Scientist: The target is an SRPBCC domain-containing protein from Bacillales: MSFESVPDPDIKSIETDYPKSGNWVQIPSGTDEITFSVKAENTETVLFWLIPTGTQTWTERKLIGYDINEGDNDFTLTWKIDKDSLHDHLKVQALGENKIMSDIINLFMEQ

The starting nanobody, numbered sequentially, is: QVQLVETGGGLVQPGGSLRLSCTASGFTLGKYKTRWVRQAPGKGLEWLSGIFPNIDIKTYADSVKGRFTISRDNAKNTLYLQMNSLQPDDTAVYFCAARSSPYFSGGKPEPVVYYWGQGTQVTVSS

This is the structural model for those sequences.
Amino acid sequence: MSFESVPDPDIKSIETDYPKSGNWVQIPSGTDEITFSVKAENTETVLFWLIPTGTQTWTERKLIGYDINEGDNDFTLTWKIDKDSLHDHLKVQALGENKIMSDIINLFMEQ
Amino acid sequence: QVQLVETGGGLVQPGGSLRLSCTASGFTLGKYKTRWVRQAPGKGLEWLSGIFPNIDIKTYADSVKGRFTISRDNAKNTLYLQMNSLQPDDTAVYFCAARSSPYFSGGKPEPVVYYWGQGTQVTVSS
Repeated sequence: MSFESVPDPDIKSIETDYPKSGNWVQIPSGTDEITFSVKAENTETVLFWLIPTGTQTWTERKLIGYDINEGDNDFTLTWKIDKDSLHDHLKVQALGENKIMSDIINLFMEQ
Repeated sequence: QVQLVETGGGLVQPGGSLRLSCTASGFTLGKYKTRWVRQAPGKGLEWLSGIFPNIDIKTYADSVKGRFTISRDNAKNTLYLQMNSLQPDDTAVYFCAARSSPYFSGGKPEPVVYYWGQGTQVTVSS
């Protein structure tokens, strides 16, 4: 009987169209869309969640999209920004065979 | 009207180099996830390298890392693949491909769009 290990999902990078200062993406006022680019290994699906900062309630999270692996471990999503300002977590959730990994970047856009 | 066109394939000896070009028309290449893929005789498609939309972040398959270099010239709307140290098992048809990002606006998903070139043959033989 051979032993097999199932590798955990591994988020390697989260990038966007706009520069990051620390863990905060600096989005210019008036921007109407943003593209997220994720490199993740051992991952079939990446979910993208938007969660307001400063809240304890995860029931305010909104799924803004998802992408599936096409063999390149690269996942992208273009989101039409539907708010005049952003002070939010973007939670990236990488789904593997039977394990989950998450990571967060923060989005800032002044009105 | 929309198309991708690969050029630069050919016959080379082992250890040789080739540079493939892929020019897009009818859309802005830099807004798409772009990649090179190859198909060796009798085999399935193999992803080689890609560049993320909007940013110059490049990724490589282990099989070509260190030998192949992807690049994109947005002014010429062109994707390149520089292939060095070519060996006979690199013999394949090489395809350029572009894919839109999934787009989700207020609960209505937009379909993902795929563009493929016609392919260019690379043959590595003594």

Colleague: All structures and binding effects discussed here are computed, not measured.

Scientist: The first round is p.Phe104Leu, in the binder's CDR3. The phenylalanine rests against target Ile64, Gly65 and Leu77 and shares a backbone hydrogen bond with Thr78. What happens?

Colleague: The variant is expected to be a much weaker binder, and it cannot be placed reliably on the target. Leucine may be too small to replace the ring. The starting design remains the template for further substitutions.

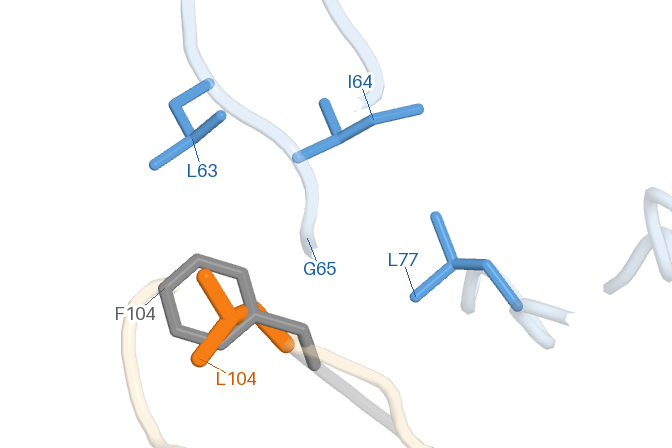
The p.Phe104Leu site, with the old side chain gray, the new one orange, and target Ile64, Gly65 and Leu77 blue. The close-ups each come from a single predicted structure, whose polar contacts are dashed; the text counts only contacts that most of the models share.

Scientist: What about p.Phe104Tyr together with p.Lys31Arg, at a CDR1 position with no lasting target contact?

Colleague: The modelled interaction gets stronger, and this becomes the template. Tyr104 lies against target Lys62, Ile64 and Trp79, with backbone hydrogen bonds to Thr78 and Lys80. Binder Arg31 grazes target Glu33, and binder Arg35 gains a salt bridge to target Glu70. Retaining a ring probably preserves packing, but either substitution could explain the gain.

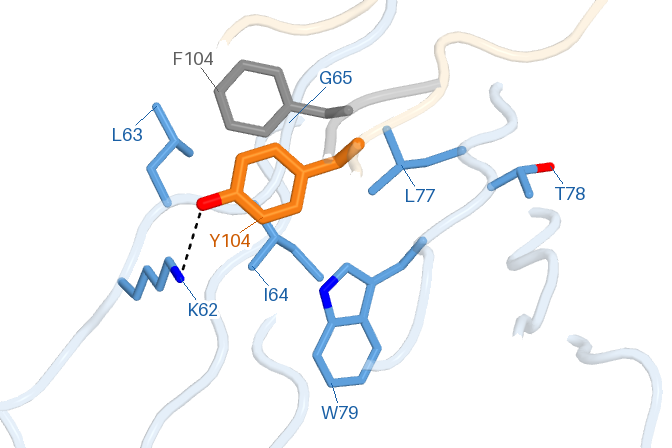
The p.Phe104Tyr site beside target Lys62, Ile64, Thr78 and Trp79.

Scientist: Next come p.Arg35Met, at that bridge to target Glu70, and p.Phe52Trp, where CDR2 covers target Ser37 and Asp74.

Colleague: Predicted binding is about the same, so the template stays. Met35 loses the bridge, while Trp52 also reaches target Glu15, Val38 and Lys39 and hydrogen-bonds to Asp74. Binder Lys33 and Thr59 lose their hydrogen bonds to that aspartate, so gains and losses may cancel.

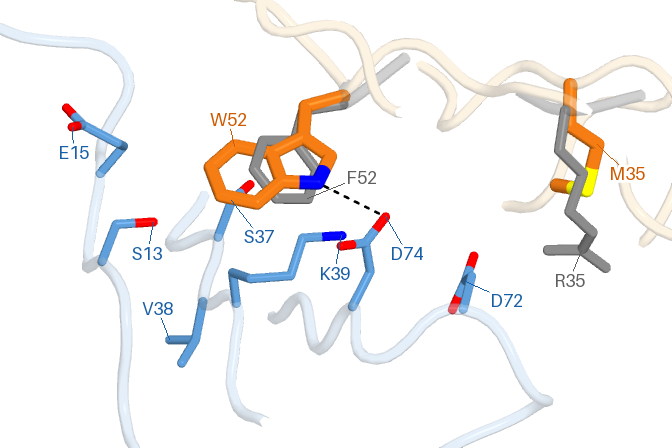
Substitutions p.Phe52Trp and p.Arg35Met, with target Glu15, Ser37, Asp72 and Asp74.

Scientist: Suppose p.Tyr104Phe reverts the ring lying on target Lys62, Ile64 and Trp79, while p.Ser105Tyr replaces a serine touching target Lys80?

Colleague: That is expected to be a stronger binder, and both substitutions enter the template. Phe104 settles on target Gly65, Tyr66 and Leu77, while Tyr105 has no consistent partner in this model. The patch may suit a ring without a hydroxyl, though the two effects cannot be separated.

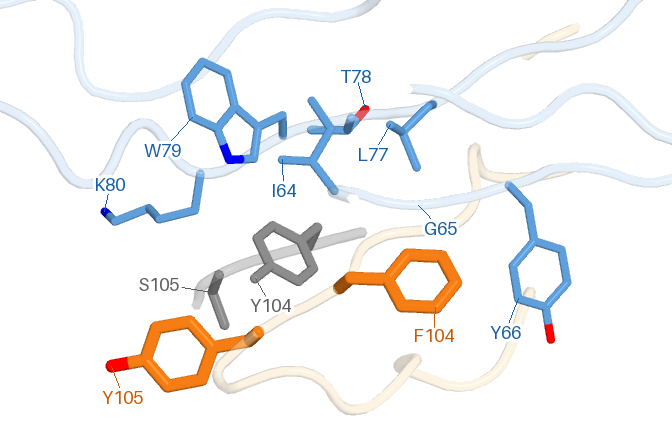
Substitutions p.Tyr104Phe and p.Ser105Tyr, with target Gly65, Tyr66, Leu77 and Lys80.

Scientist: Binder Lys33 forms a salt bridge with target Asp72 and hydrogen-bonds to the Asp74 backbone, and binder Ile55 leans on target Glu15. How do p.Lys33Arg and p.Ile55Gln fare?

Colleague: The modelled interaction gets much weaker, with no dependable bound arrangement. Arginine keeps the charge, so its bulk or the lost hydrophobic isoleucine may be responsible.

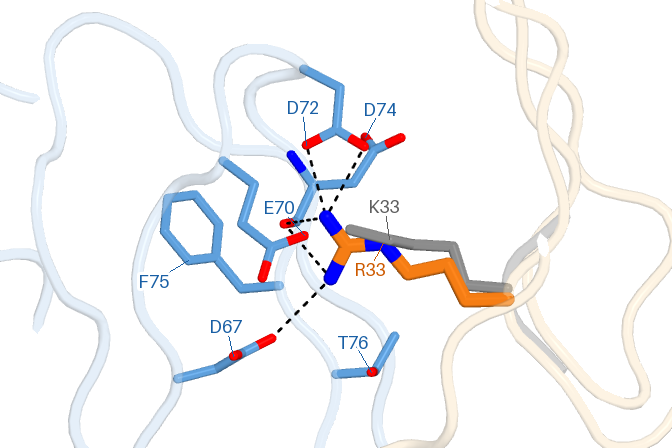
The p.Lys33Arg site beside target Asp67, Asp72 and Asp74.

Scientist: And at those same positions, p.Lys33Arg with p.Ile55Asn?

Colleague: Again, a much weaker binder is expected. Arg33 adds a salt bridge to target Asp67, but Asn55 only brushes target Thr16 and Ser37. Binder Arg31 loses the bridge it makes to target Glu33 in the template, and binder Arg99 loses its hydrogen bond to target Thr76. The added charge pair apparently cannot offset these losses.

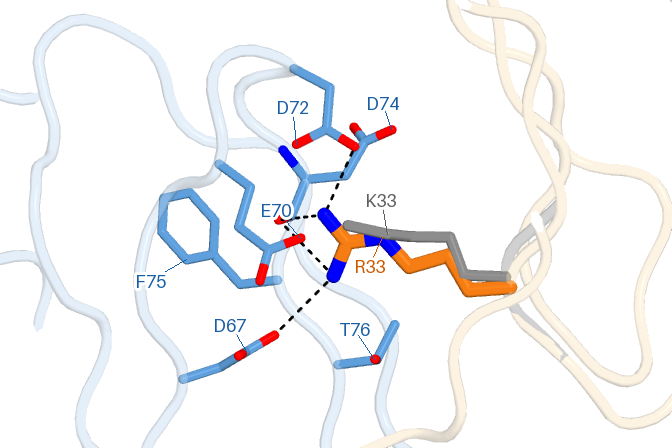
Substitution p.Lys33Arg among target Asp67, Asp72, Asp74 and Thr76.

Scientist: The next round pairs p.Asn54His with p.Pro102Gln. The CDR2 asparagine hydrogen-bonds to target Asp17 and Thr35. The CDR3 proline touches target Asp67 and pairs backbones with Thr78.

Colleague: The modelled interaction gets much weaker, and the binder's placement is uncertain. Losing proline's rigidity could loosen the backbone pairing, or histidine could break the asparagine's bonds.

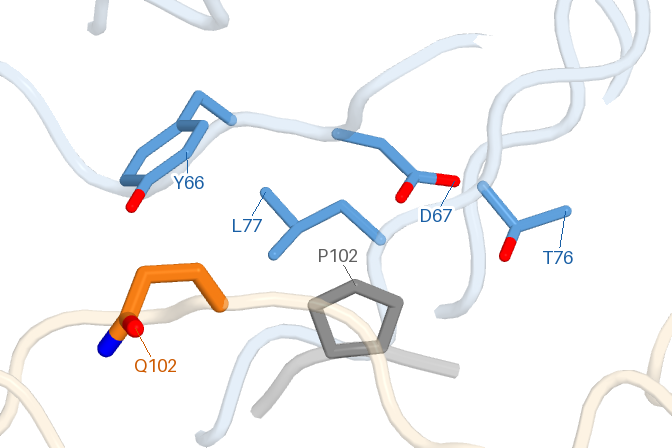
The p.Pro102Gln site near target Tyr66, Asp67 and Leu77.

Scientist: Binder Ser101 hydrogen-bonds to target Thr76 and nestles against it and Leu77. What does p.Ser101Ala do?

Colleague: It is expected to give a weaker binder. Alanine keeps the packing but lacks the hydroxyl, so the missing hydrogen bond is the likely cost. Binder Pro53 also loses contact with target Thr35.

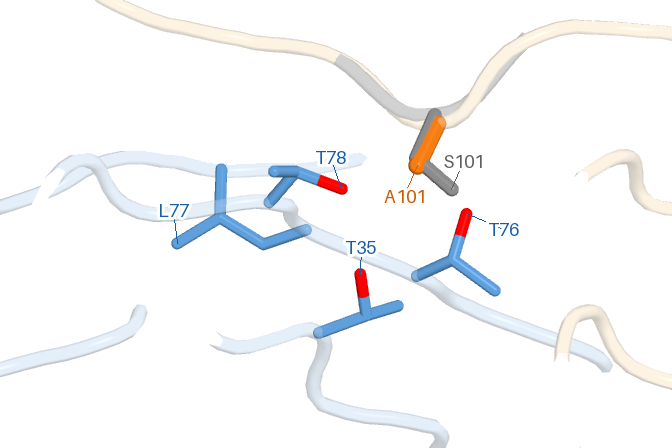
Substitution p.Ser101Ala, with target Thr35, Thr76 and Leu77.

Scientist: Now take p.Phe52His, over target Ser37 and Asp74, with p.Asn54His, at the bonds to target Asp17 and Thr35.

Colleague: The modelled interaction gets much weaker. His52 retains its neighbours and hydrogen-bonds to target Ser37, but His54 merely rests on target Thr35, with both bonds gone. That loss may matter, as may the more polar ring at 52.

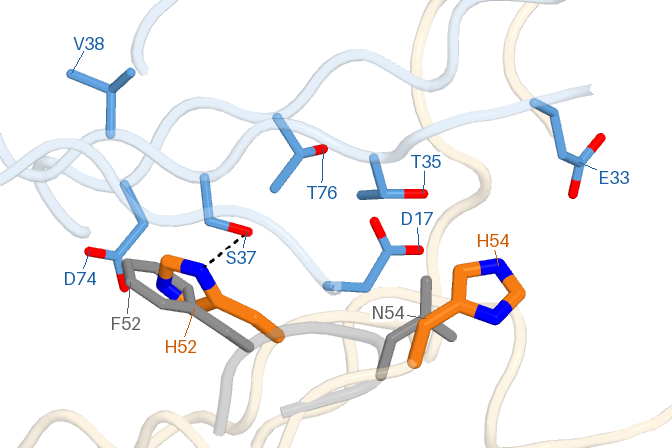
Substitutions p.Phe52His and p.Asn54His, with target Asp17, Thr35, Ser37 and Asp74.

Scientist: What of p.Pro102Ala and p.Phe104Ser? The proline meets target Asp67 and Thr78, and the ring meets target Gly65, Tyr66 and Leu77.

Colleague: This is expected to be a much weaker binder, and no convincing complex emerges. The pair probably strips CDR3 of both stiffness and hydrophobic surface.

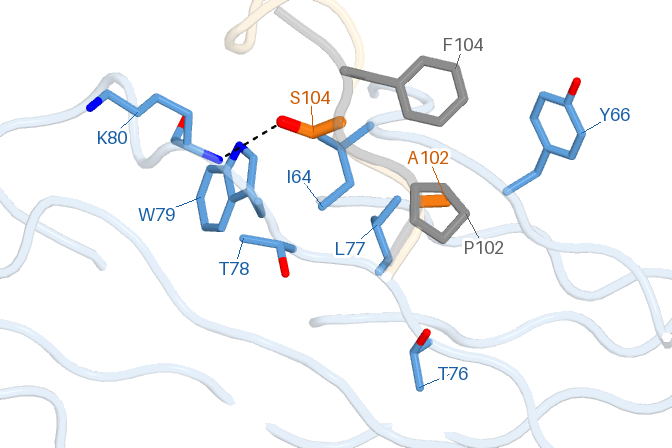
Substitutions p.Pro102Ala and p.Phe104Ser near target Tyr66, Leu77 and Thr78.

Scientist: Binder Thr59, in CDR2, touches and hydrogen-bonds to target Asp74. How does p.Thr59Glu do?

Colleague: The modelled interaction gets much weaker, leaving no trustworthy contacts to read. A carboxylate beside that aspartate would plausibly be repelled.

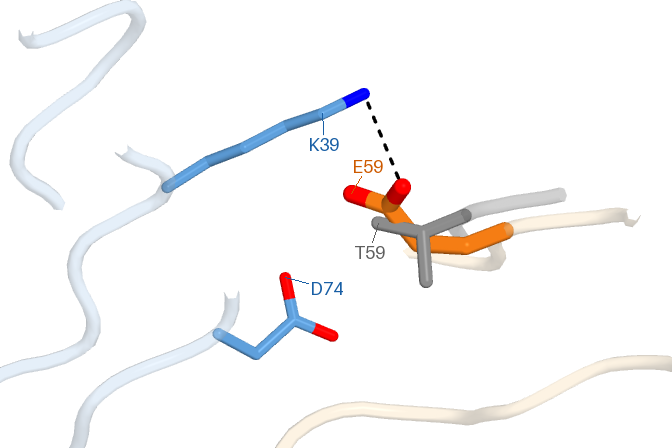
The p.Thr59Glu site beside target Lys39 and Asp74.

Scientist: Then p.Asn54Leu replaces the partner of target Asp17 and Thr35, and p.Phe104Pro the ring on target Gly65, Tyr66 and Leu77.

Colleague: A much weaker binder is expected, without a settled position on the target. Leucine's side chain cannot hydrogen-bond, and proline removes the aromatic surface while constraining the backbone. Either could be enough.

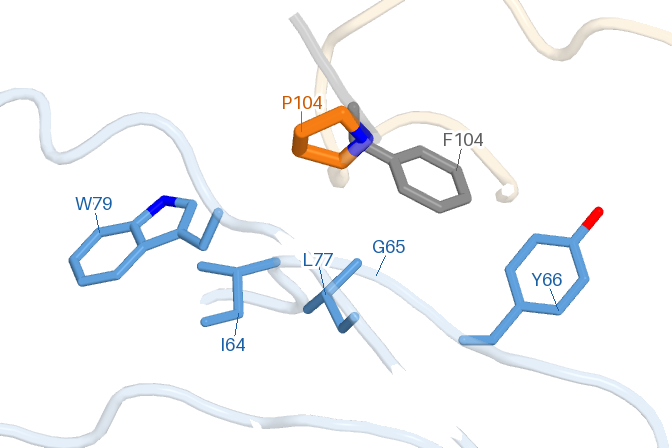
Substitution p.Phe104Pro, with target Gly65, Tyr66 and Leu77.

Scientist: Binder Tyr103, in CDR3, lies across target Thr78 and Lys80. What follows from p.Tyr103Ile?

Colleague: The modelled interaction gets stronger, and Ile103 joins the template. It touches the same two residues, while binder Pro102 gains contact with target Leu77. Beta-branched isoleucine favors an extended backbone, which may help the loop lie along the target strand.

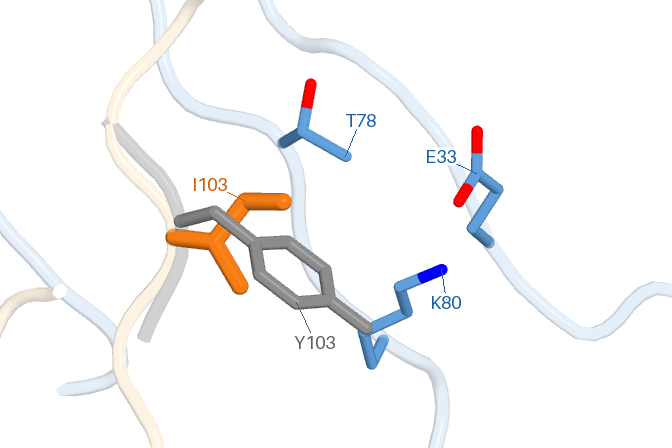
The p.Tyr103Ile site beside target Thr78 and Lys80.

Scientist: In this template, binder Thr59 touches target Lys39 and hydrogen-bonds to Asp74. What about p.Thr59Leu?

Colleague: It is expected to be a much weaker binder. Leucine contacts both residues but makes no hydrogen bond. Taken with the glutamate result, this suggests a need for a small, neutral hydrogen-bond donor.

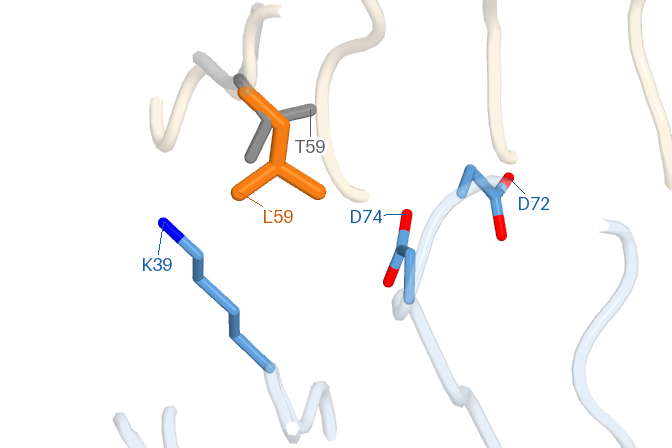
Substitution p.Thr59Leu, with target Lys39 and Asp74.

Scientist: How does p.Ser101Ala behave with Ile103 in place? The serine still bonds to target Thr76 and touches Leu77.

Colleague: The modelled interaction gets weaker here too. Only the hydrogen bond disappears this time, which strengthens the case for the hydroxyl.

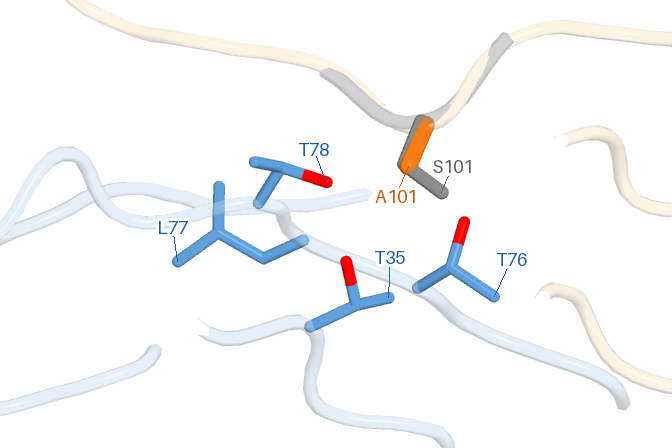
The p.Ser101Ala site beside target Thr76 and Leu77.

Scientist: Another round combines p.Arg31Lys, at the salt bridge to target Glu33, with p.Phe52His, over target Ser37 and Asp74.

Colleague: The pair is expected to make a much weaker binder. Lys31 loses the bridge. His52 keeps its packing and hydrogen-bonds to target Asp74, but binder Pro53 and Pro102 lose target Thr35 and Leu77, respectively. Arginine's reach and phenylalanine's hydrophobicity may both count, though neither is isolated.

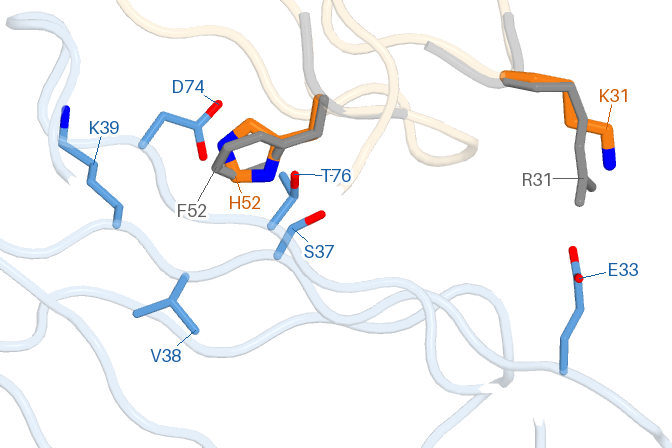
Substitutions p.Arg31Lys and p.Phe52His, with target Glu33, Ser37 and Asp74.

Scientist: And p.Ile55Leu, where the CDR2 isoleucine sits against target Glu15?

Colleague: The modelled interaction gets much weaker. Leucine shifts to target Thr16, binder Phe52 picks up target Thr76, and binder Pro102 loses target Leu77. Branching may set the fit, but these small shifts hardly explain so large an effect.

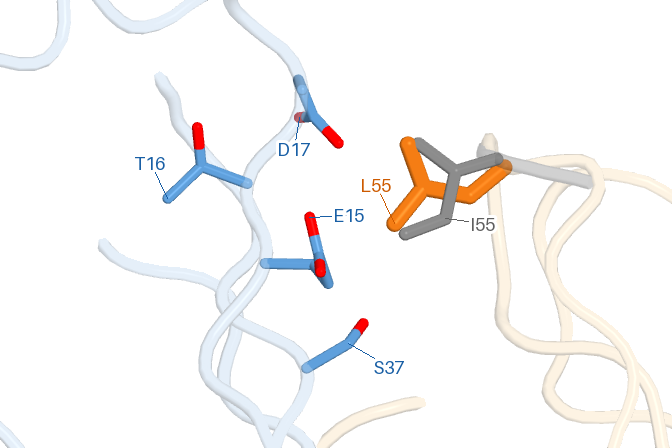
The p.Ile55Leu site near target Glu15 and Thr16.

Scientist: Binder Arg99, in CDR3, forms salt bridges with target Asp67 and Glu70 and hydrogen-bonds to Thr76. What does p.Arg99Asn bring?

Colleague: A much weaker binder is expected, with no reliable docking. Short, neutral asparagine probably cannot span those acids or balance their charge.

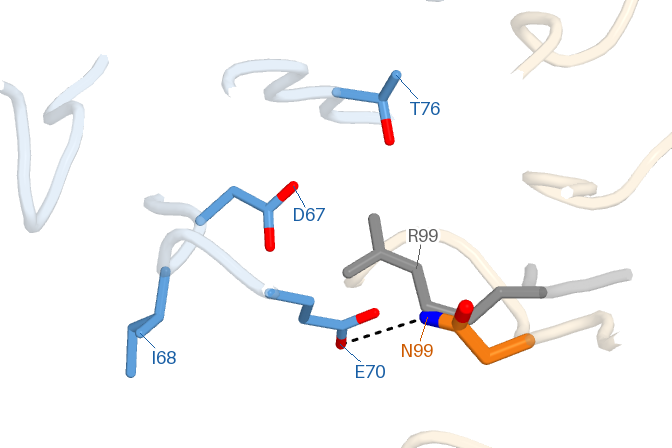
Substitution p.Arg99Asn, with target Asp67, Glu70 and Thr76.

Scientist: What about p.Pro53Lys, where the CDR2 proline tucks against target Thr35 and Thr76?

Colleague: The modelled interaction gets much weaker, and the complex is poorly defined. A long, charged lysine may crowd the site or unsettle the turn.

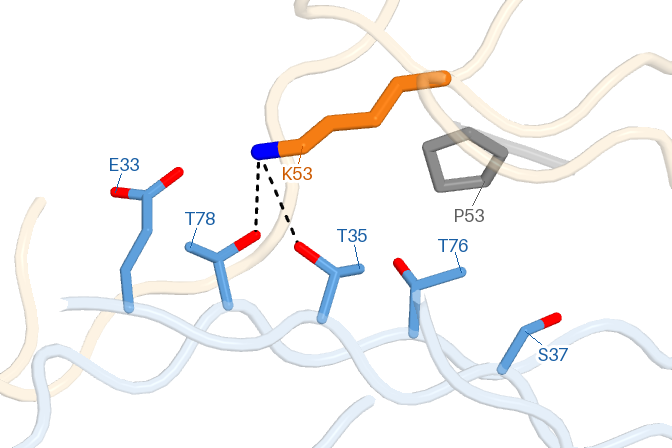
The p.Pro53Lys site beside target Thr35 and Thr76.

Scientist: Which design comes out best overall?

Colleague: The template carrying p.Lys31Arg, p.Tyr103Ile and p.Ser105Tyr, with Phe104 restored. It is expected to be a much stronger binder than the start, and its interface is confidently predicted, with Tyr105 now against target Lys80.

Its sequence is: QVQLVETGGGLVQPGGSLRLSCTASGFTLGRYKTRWVRQAPGKGLEWLSGIFPNIDIKTYADSVKGRFTISRDNAKNTLYLQMNSLQPDDTAVYFCAARSSPIFYGGKPEPVVYYWGQGTQVTVSS

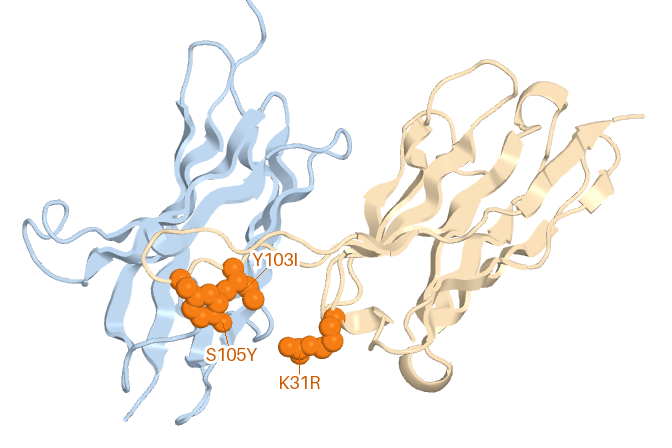
The whole final complex, with the target pale blue, the binder pale orange, and side chains differing from the start as orange spheres.

Scientist: So what does this target want from a binder?

Colleague: The predictions favor positive side chains facing its acids: binder Arg99 at target Asp67 and Glu70, Lys33 at target Asp72, and Arg31 at target Glu33. Binder Arg35 adds salt bridges but seems replaceable, at least alongside Trp52.

Along the target strand around Thr78, they favor a CDR3 with rigid Pro102, branched Ile103 and an aromatic ring at 104. In CDR2, they favor close nonpolar packing by Phe52, Pro53 and Ile55. Small polar side chains at binder Asn54, Thr59 and Ser101 supply hydrogen bonds.

They disfavor removing those bonds, placing an acid beside target Asp74, or losing the binder's ring at 104 or arginine at 99. Preferences at binder positions 31, 33, 52, 54 and 102 are less certain because they rest on paired substitutions. Even a swap as conservative as leucine for binder Ile55 can sharply weaken predicted binding.